Target, a translation initiation inhibitor from Pseudomonadota (possibly one domain of it): MSVEYLSPAGSFTPTGTWSLASRAGDYVFVAGMRGIDPETNALVEGDEDRIRQAFLNMQYIAASEGAGLNDAVRFTVYVTDMDRYRPIVNKVQAELWSGGPYPPRTILEVSALNQDDIFEVEGTFYAPR

Starting minibinder: SPRMSPEPFEAMTARYDRRNPLTPEELSAFAALAEVMAETRGLSPEEAERRFEAFLERALEDSGISPEVKFFLEILVRFFLRR

This is the structural model for those sequences.
């Protein structure tokens, strides 16, 4: 068994030293997603809309391999201000998972994200072929 | 930049449907999206955007489409309109 690096159709083209996702067997590992609007390639304005967009970007990548949101094995959330953003993250998750049940989550505060961003999410999905 | 053609979209949708069975309304929404993709290939960006936005408005108002699928349709449209 080998690791396959994925390039989902219509997705971002990474400009650096990383892939959007990888597959090993039945599992898909989605790279850290930020709230970039794929239409404009710019950060979405507004805290909630940007956080929502980051989750949607992760959902697109997972869905390209056949995974739904309830196939999330776990995900990790990075925020630059826990008190400010954690309530917004919780609200967005409640919307996306229709009030639950929710996948396992790690949430932590970091000193900085790329481009002075506020939020990043990465996740692992069960997506057998 | 050219917009994504229907073939990769149809393959992606089929993979998703296999594990996340779609309702008749949801299947209809994906079929309608594929039609909009095909119809807009030769249109100006402004005309294509109007057609995709009209599609989304109808889909987001349809109570037969689950929130997860509505979110998926929204992000798919944004990727299709990518500059």
């Amino acid at each position: 068994m080998s690791v396959e690096y994925l390039s989902p159709a219509g997705s971002f083209t990474p400009t650096g030293t990383w892939s959007l996702a990888s597959r090993a067997g039945d599992y898909v590992f989605v790279a850290g997603m930020r709230g970039i609007d794929p239409e404009t390639n710019a950060l979405v304005e507004g805290d909630e809309d940007r956080i929502r967009q980051a989750f949607l970007n992760m959902q697109y990548i997972a869905a390209s391999e056949g995974a739904g949101l309830n196939d999330a094995v776990r995900f990790t959330v990075y925020v630059t201000d826990m008190d400010r953003y954690r309530p917004i993250v919780n609200k967005v998750q409640a919307e996306l998972w229709s009030g639950g049940p929710y996948p396992p989550r790690t949430i932590l505060e970091v000193s900085a994200l790329n481009q002075d961003d506020i939020f990043e999410v990465e996740g692992t999905f069960y997506a057998p072929r | 930049s050219p917009r994504m053609s229907p073939e990769p979209f149809e393959a992606m949708t089929a993979r998703y449907d296999r594990r996340n069975p779609l309702t008749p309304e949801e299947l209809s929404a994906f079929a309608a999206l594929a039609e909009v993709m095909a119809e807009t290939r030769g249109l100006s960006p402004e005309e294509a955007e109007r057609r995709f936005e009209a599609f989304l408005e109808r889909a987001l108002e349809d109570s037969g489409i689950s929130p997860e699928v509505k979110f998926f349709l929204e992000i798919l449209v944004r990727f299709f309109l990518r500059r």

The site spans a target helix bearing Q53, L56, N57, Q59, Y60, A63 and S64, flanked by loops around A9, P38 and G66. The binder meets it mainly with its first and fourth helices. Nothing here has been made or assayed; all structures and outcomes are computed.

Each mutant is compared with the parent sequence, the best design so far. Mutated positions are always the binder's.

## Mutant 1

What does L to S at position 76 do?

Prediction: The modelled interface improves. Leucine rests against target Y60, whereas serine only grazes it. Binder F72 now reaches Y60 and P8 meets target A9, though F79 leaves target G10. The smaller residue may let its neighbors settle closer. S76 joins the parent sequence.

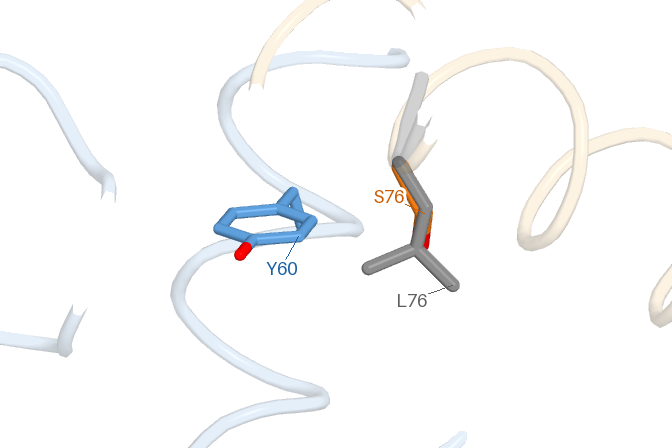
L to S at position 76 beside target Y60, with the old side chain gray, the new orange and target residues blue. Dashes in these pictures mark polar contacts in a single prediction; a bond that most other predictions lack is treated as absent in the text.

## Mutant 2

How do M to F at position 12 and F to Y at position 71 fare?

Prediction: The modelled interface deteriorates sharply, with no reliable placement of the binder. M12 normally lies against target Y60 and S64, and F71 against target L56, E95 and L96. A rigid ring or an added hydroxyl could fit poorly, but their effects cannot be separated.

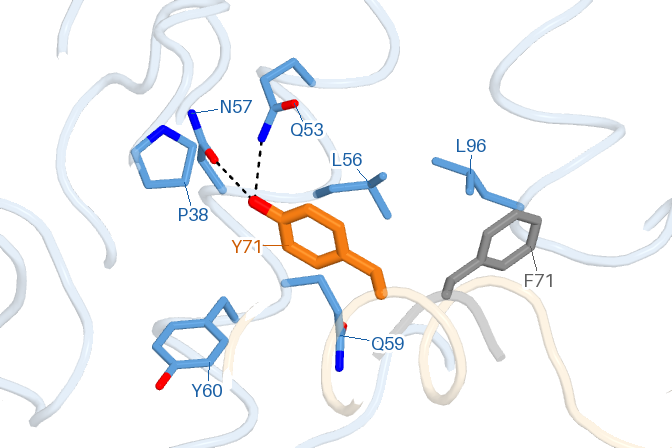
F to Y at position 71, near target L56, Q59 and L96.

## Mutant 3

What follows from F to A at position 79?

Prediction: Predicted binding is far weaker, and docking becomes uncertain. The parent's ring nestles among target S11, F12, P38 and Y60, a space alanine probably cannot fill.

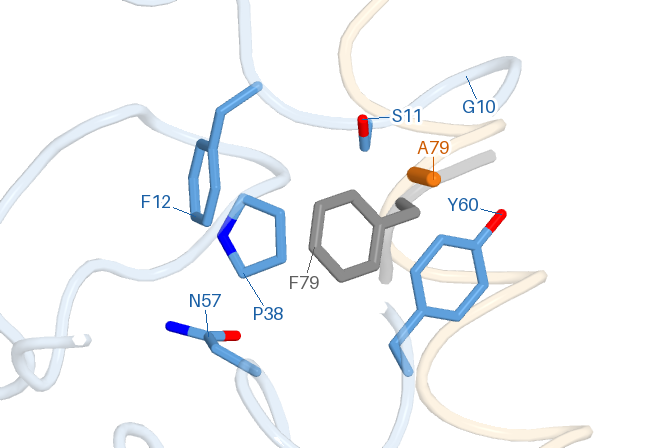
F to A at position 79, overlaid on the parent's pose, with target S11, F12, P38 and Y60.

## Mutant 4

And I to Q at position 75?

Prediction: This is predicted to impair binding severely, leaving no dependable pose. Isoleucine contacts target P38, L56 and Y60. Glutamine may be too long to fit there while finding hydrogen-bond partners.

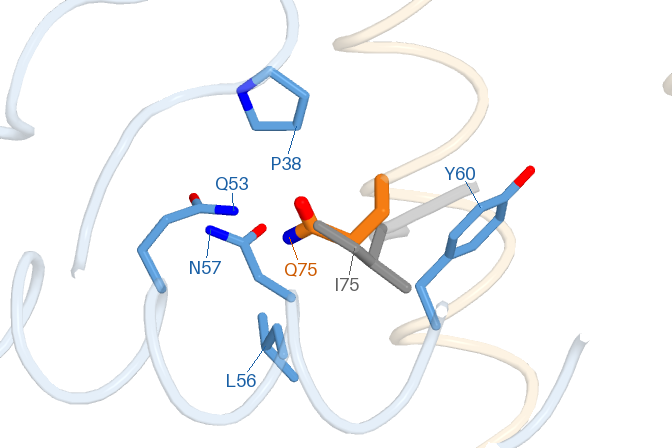
I to Q at position 75, overlaid on the parent's pose, with target P38, L56 and Y60.

## Mutant 5

What about M to N at position 12 with F to Y at position 71?

Prediction: The modelled interaction gets much weaker, without a trustworthy pose. Asparagine may cover target Y60 less well than methionine. Tyrosine beside target L56 and L96, shared with mutant 2, is also suspect, but is never tried alone.

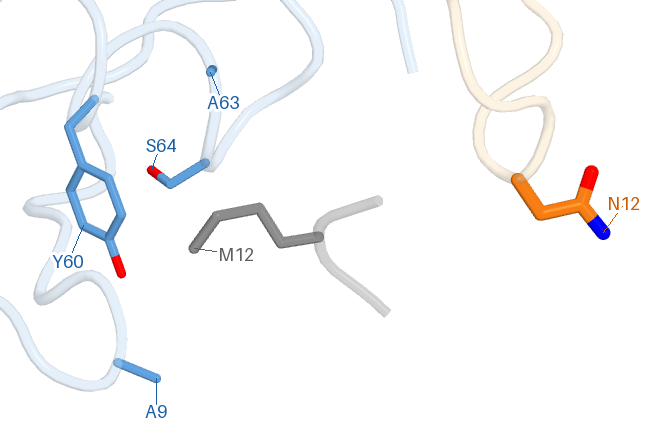
M to N at position 12, overlaid on the parent's pose, with target Y60, A63 and S64.

## Mutant 6

What does R to N at position 78 change?

Prediction: Predicted binding is about the same. Asparagine still touches target P38 but loses hydrogen bonds to target Q53 and the E39 backbone, while binder P8 leaves target A9. These contacts seem dispensable. The parent sequence keeps R78.

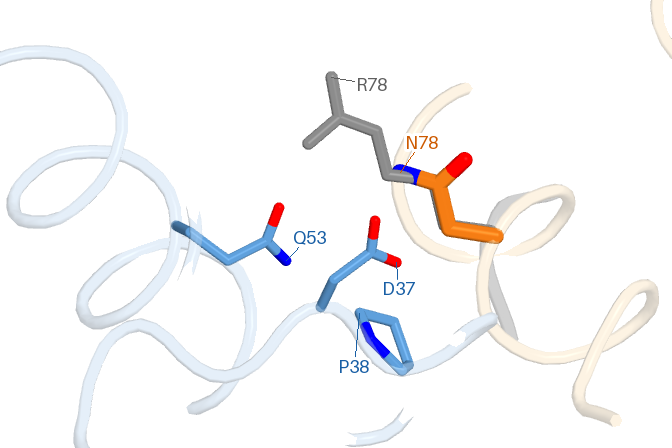
R to N at position 78, with target D37, P38 and Q53.

## Mutant 7

How does F to V at position 71 fare?

Prediction: It is predicted to weaken binding. Valine keeps target L56 and L96 and adds Q59, but loses E95. It probably fills this largely nonpolar patch less completely than the ring.

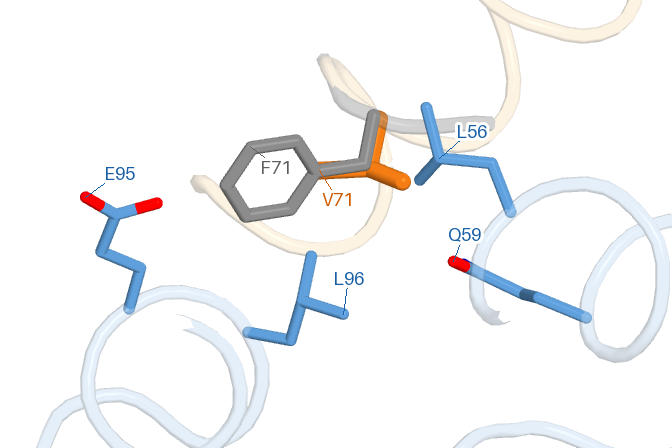
F to V at position 71, with target L56, Q59, E95 and L96.

## Mutant 8

What happens with L to Y at position 81?

Prediction: The modelled interface deteriorates greatly, and the binder's position is uncertain. Leucine touches only target E39. A bulky ring may sit awkwardly there, though that modest contact hardly explains so large an effect.

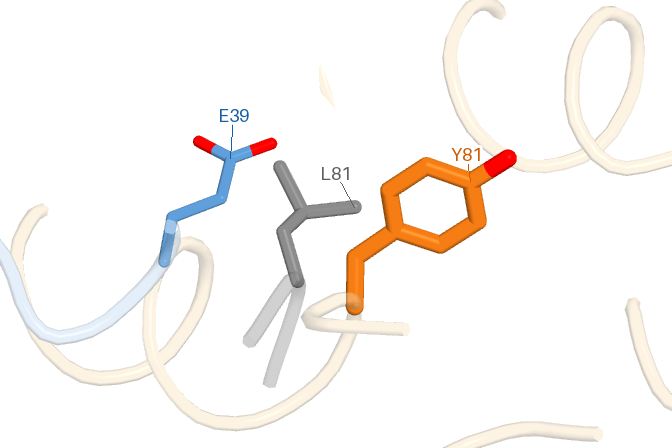
L to Y at position 81, beside target E39.

## Mutant 9

What of M to R at position 4 with R to F at position 19?

Prediction: Predicted binding is much weaker, with no credible pose. M4 lies against target A9 and G10, while R19 touches target A127 and P128 and forms a salt bridge with target D71. Phenylalanine cannot form that bridge, but the new charge at position 4 may also contribute.

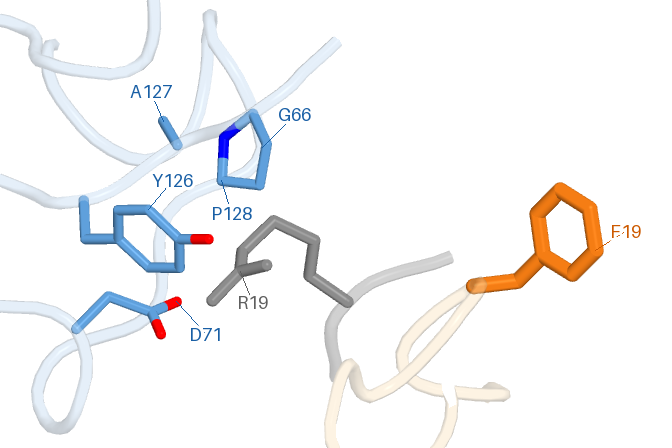
R to F at position 19, overlaid on the parent's pose, with target D71, A127 and P128.

## Mutant 10

How do F to S at position 72 and L to M at position 81 combine?

Prediction: The pair is predicted to impair binding heavily, and docking is unreliable. F72 covers target Y60 and A63, and L81 meets target E39. Losing the ring is a plausible cause, although methionine's share is unknown.

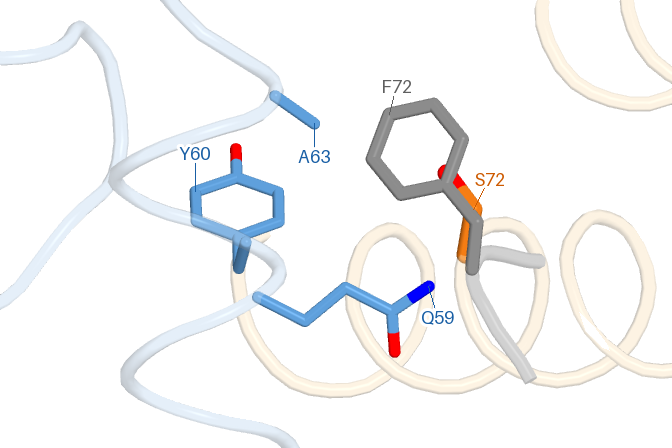
F to S at position 72, overlaid on the parent's pose, with target Q59, Y60 and A63.

## Mutant 11

What does N to L at position 20 do?

Prediction: The modelled interaction gets far weaker, with no convincing placement. Asparagine hydrogen-bonds to the backbone of target G66. Leucine's side chain cannot, which suggests that this bond anchors the binder's loop.

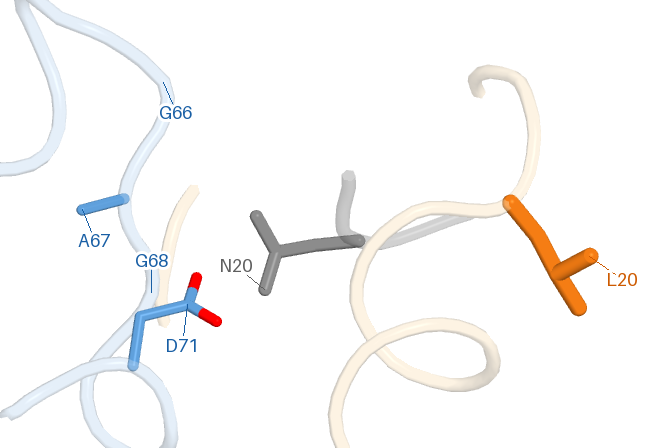
N to L at position 20, overlaid on the parent's pose, with target G66, A67 and G68.

## Mutant 12

What about L to F at position 81?

Prediction: Predicted binding is weaker. The ring still meets target E39, while binder F79 gains target G10 and N57 and binder F80 reaches Y60. Binder R78 loses its backbone bond to E39, but mutant 6 tolerates that, so the contacts leave the decline unexplained.

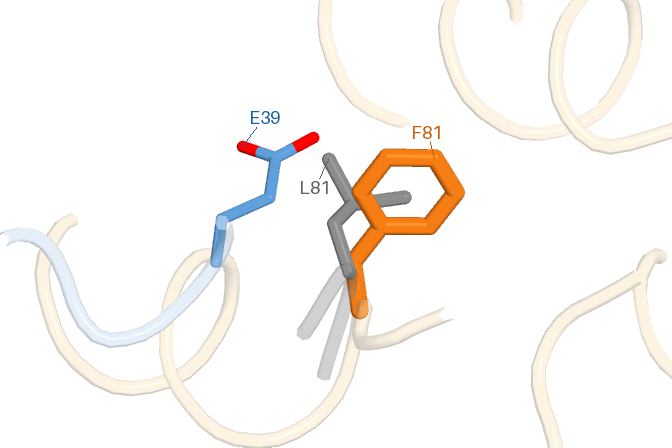
L to F at position 81, beside target E39.

## Mutant 13

And R to Q at position 83?

Prediction: The modelled interface is essentially unchanged. The terminal residue trades a backbone hydrogen bond with target E39 for a glancing contact with target G10, and binder S76 settles against Y60. This end seems to contribute little. R83 stays.

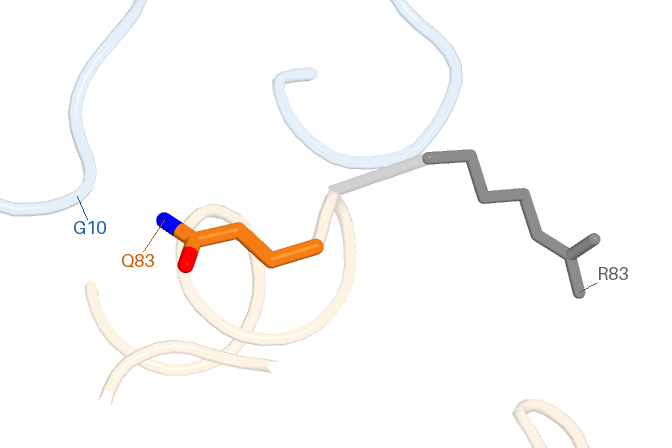
R to Q at position 83 near target G10, with the old binder overlaid on the new pose.

## Mutant 14

What follows from M to S at position 4 with L to Y at position 81?

Prediction: They are predicted to weaken binding greatly, leaving the pose in doubt. Serine offers less surface to target A9 and G10, but tyrosine beside target E39 does comparable damage alone, so serine's effect is unknown.

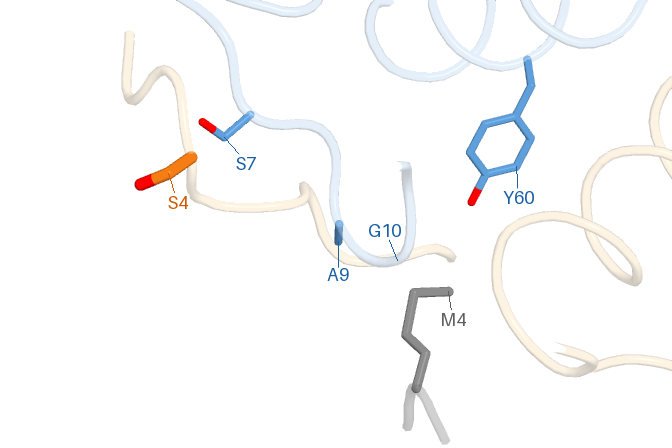
M to S at position 4, overlaid on the parent's pose, with target A9 and G10.

## Mutant 15

How do A to L at position 34 and I to N at position 75 fare?

Prediction: Predicted binding is much stronger. Asparagine gives up isoleucine's contacts with target P38 and Y60, stays against L56, and hydrogen-bonds to Q53, N57 and the L56 backbone. Being shorter than glutamine, it may position its amide better. Position 34, in the second helix, makes no lasting target contact with either residue, but leucine could stabilize the fold, so credit cannot be divided. Both mutations enter the parent sequence.

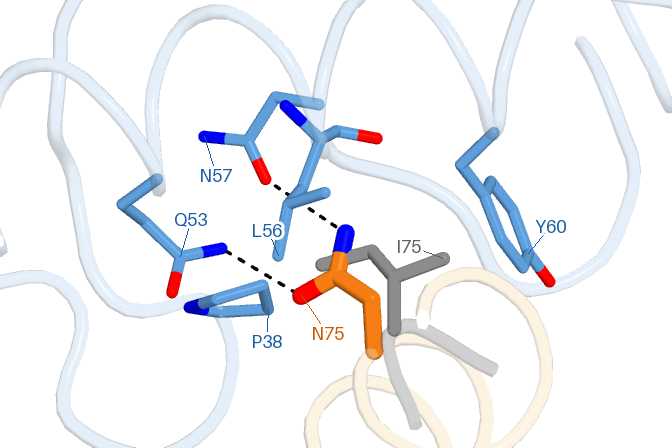
I to N at position 75, with target Q53, L56 and N57.

## Mutant 16

What about E to R at position 68 with R to S at position 82?

Prediction: The modelled interface deteriorates severely, with no dependable docking. E68 hydrogen-bonds to the target L69 backbone and, through its own backbone, to target Q59. R82 leans on target P38 and E39. Either reversing the first charge or shortening the second side chain could be responsible.

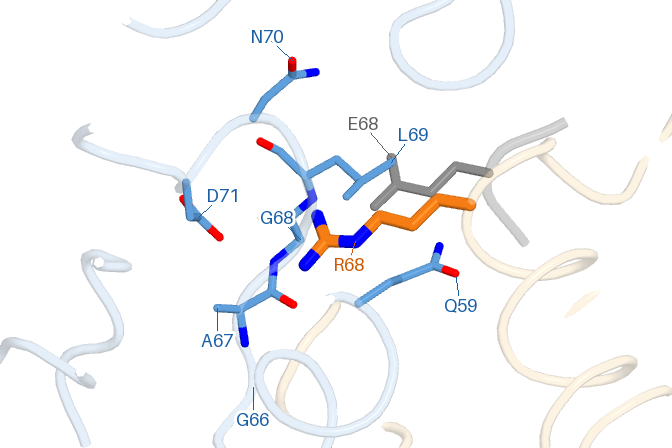
E to R at position 68, overlaid on the parent's pose, with target Q59 and L69.

## Mutant 17

What does R to K at position 19 change?

Prediction: The modelled interaction gets weaker. Lysine keeps the salt bridge to target D71 and the contacts with Y126 and P128, so no lost contact explains it. Arginine's broad, flat tip may simply fit better.

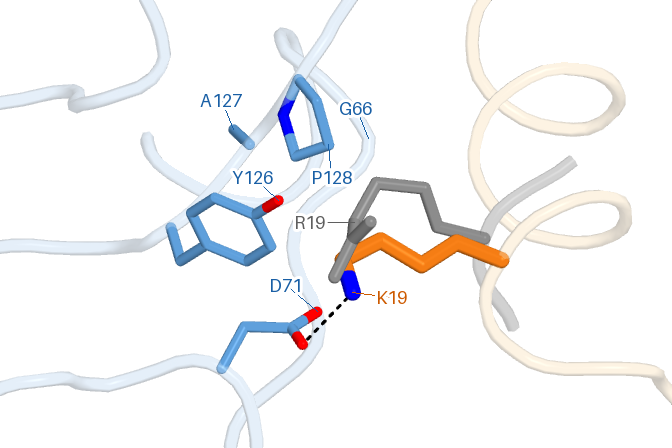
R to K at position 19, with target D71, Y126 and P128.

## Mutant 18

What happens with P to K at position 2 and F to M at position 72?

Prediction: Predicted binding is far weaker, and no pose is reliable. P2 has no persistent target contact, whereas F72 spans target Q59, Y60 and A63. Losing the ring is the likelier cause, though it is not tested alone.

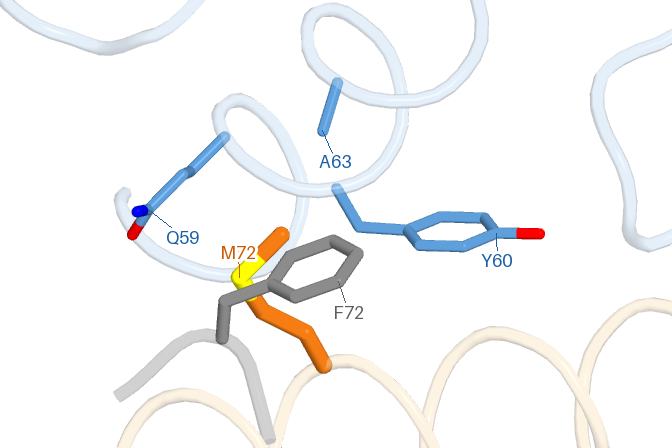
F to M at position 72, with target Q59, Y60 and A63.

## What the predictions favor

The best design is mutant 15, carrying L34, N75 and S76. Its interface is confidently modelled, and its predicted binding is much stronger than the starting design's.

Final sequence: SPRMSPEPFEAMTARYDRRNPLTPEELSAFAALLEVMAETRGLSPEEAERRFEAFLERALEDSGISPEVKFFLENSVRFFLRR

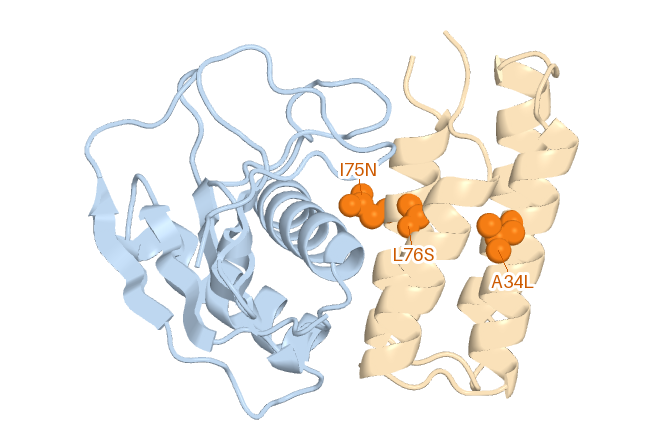
The final complex, target pale blue and binder pale orange, with side chains that differ from the start as orange spheres.

Along the binder's fourth helix, the predictions favor phenylalanine at 71 against target L56 and L96, at 79 between target F12, P38 and Y60, and probably at 72 over target Y60 and A63. Among these rings they favor a small serine at 76 and, together with L34, an asparagine at 75 that hydrogen-bonds to target Q53 and N57.

Elsewhere, they favor arginine at 19 facing target D71 and asparagine at 20 for the target G66 backbone. Binder M4, M12, E68 and R82 are reasonable to retain, although they are changed only in pairs. Positions 78 and 83 tolerate the polar replacements tried.

The predictions disfavor shrinking the rings at 71 and 79, glutamine at 75, leucine at 20, lysine at 19, and an aromatic residue in place of leucine at 81.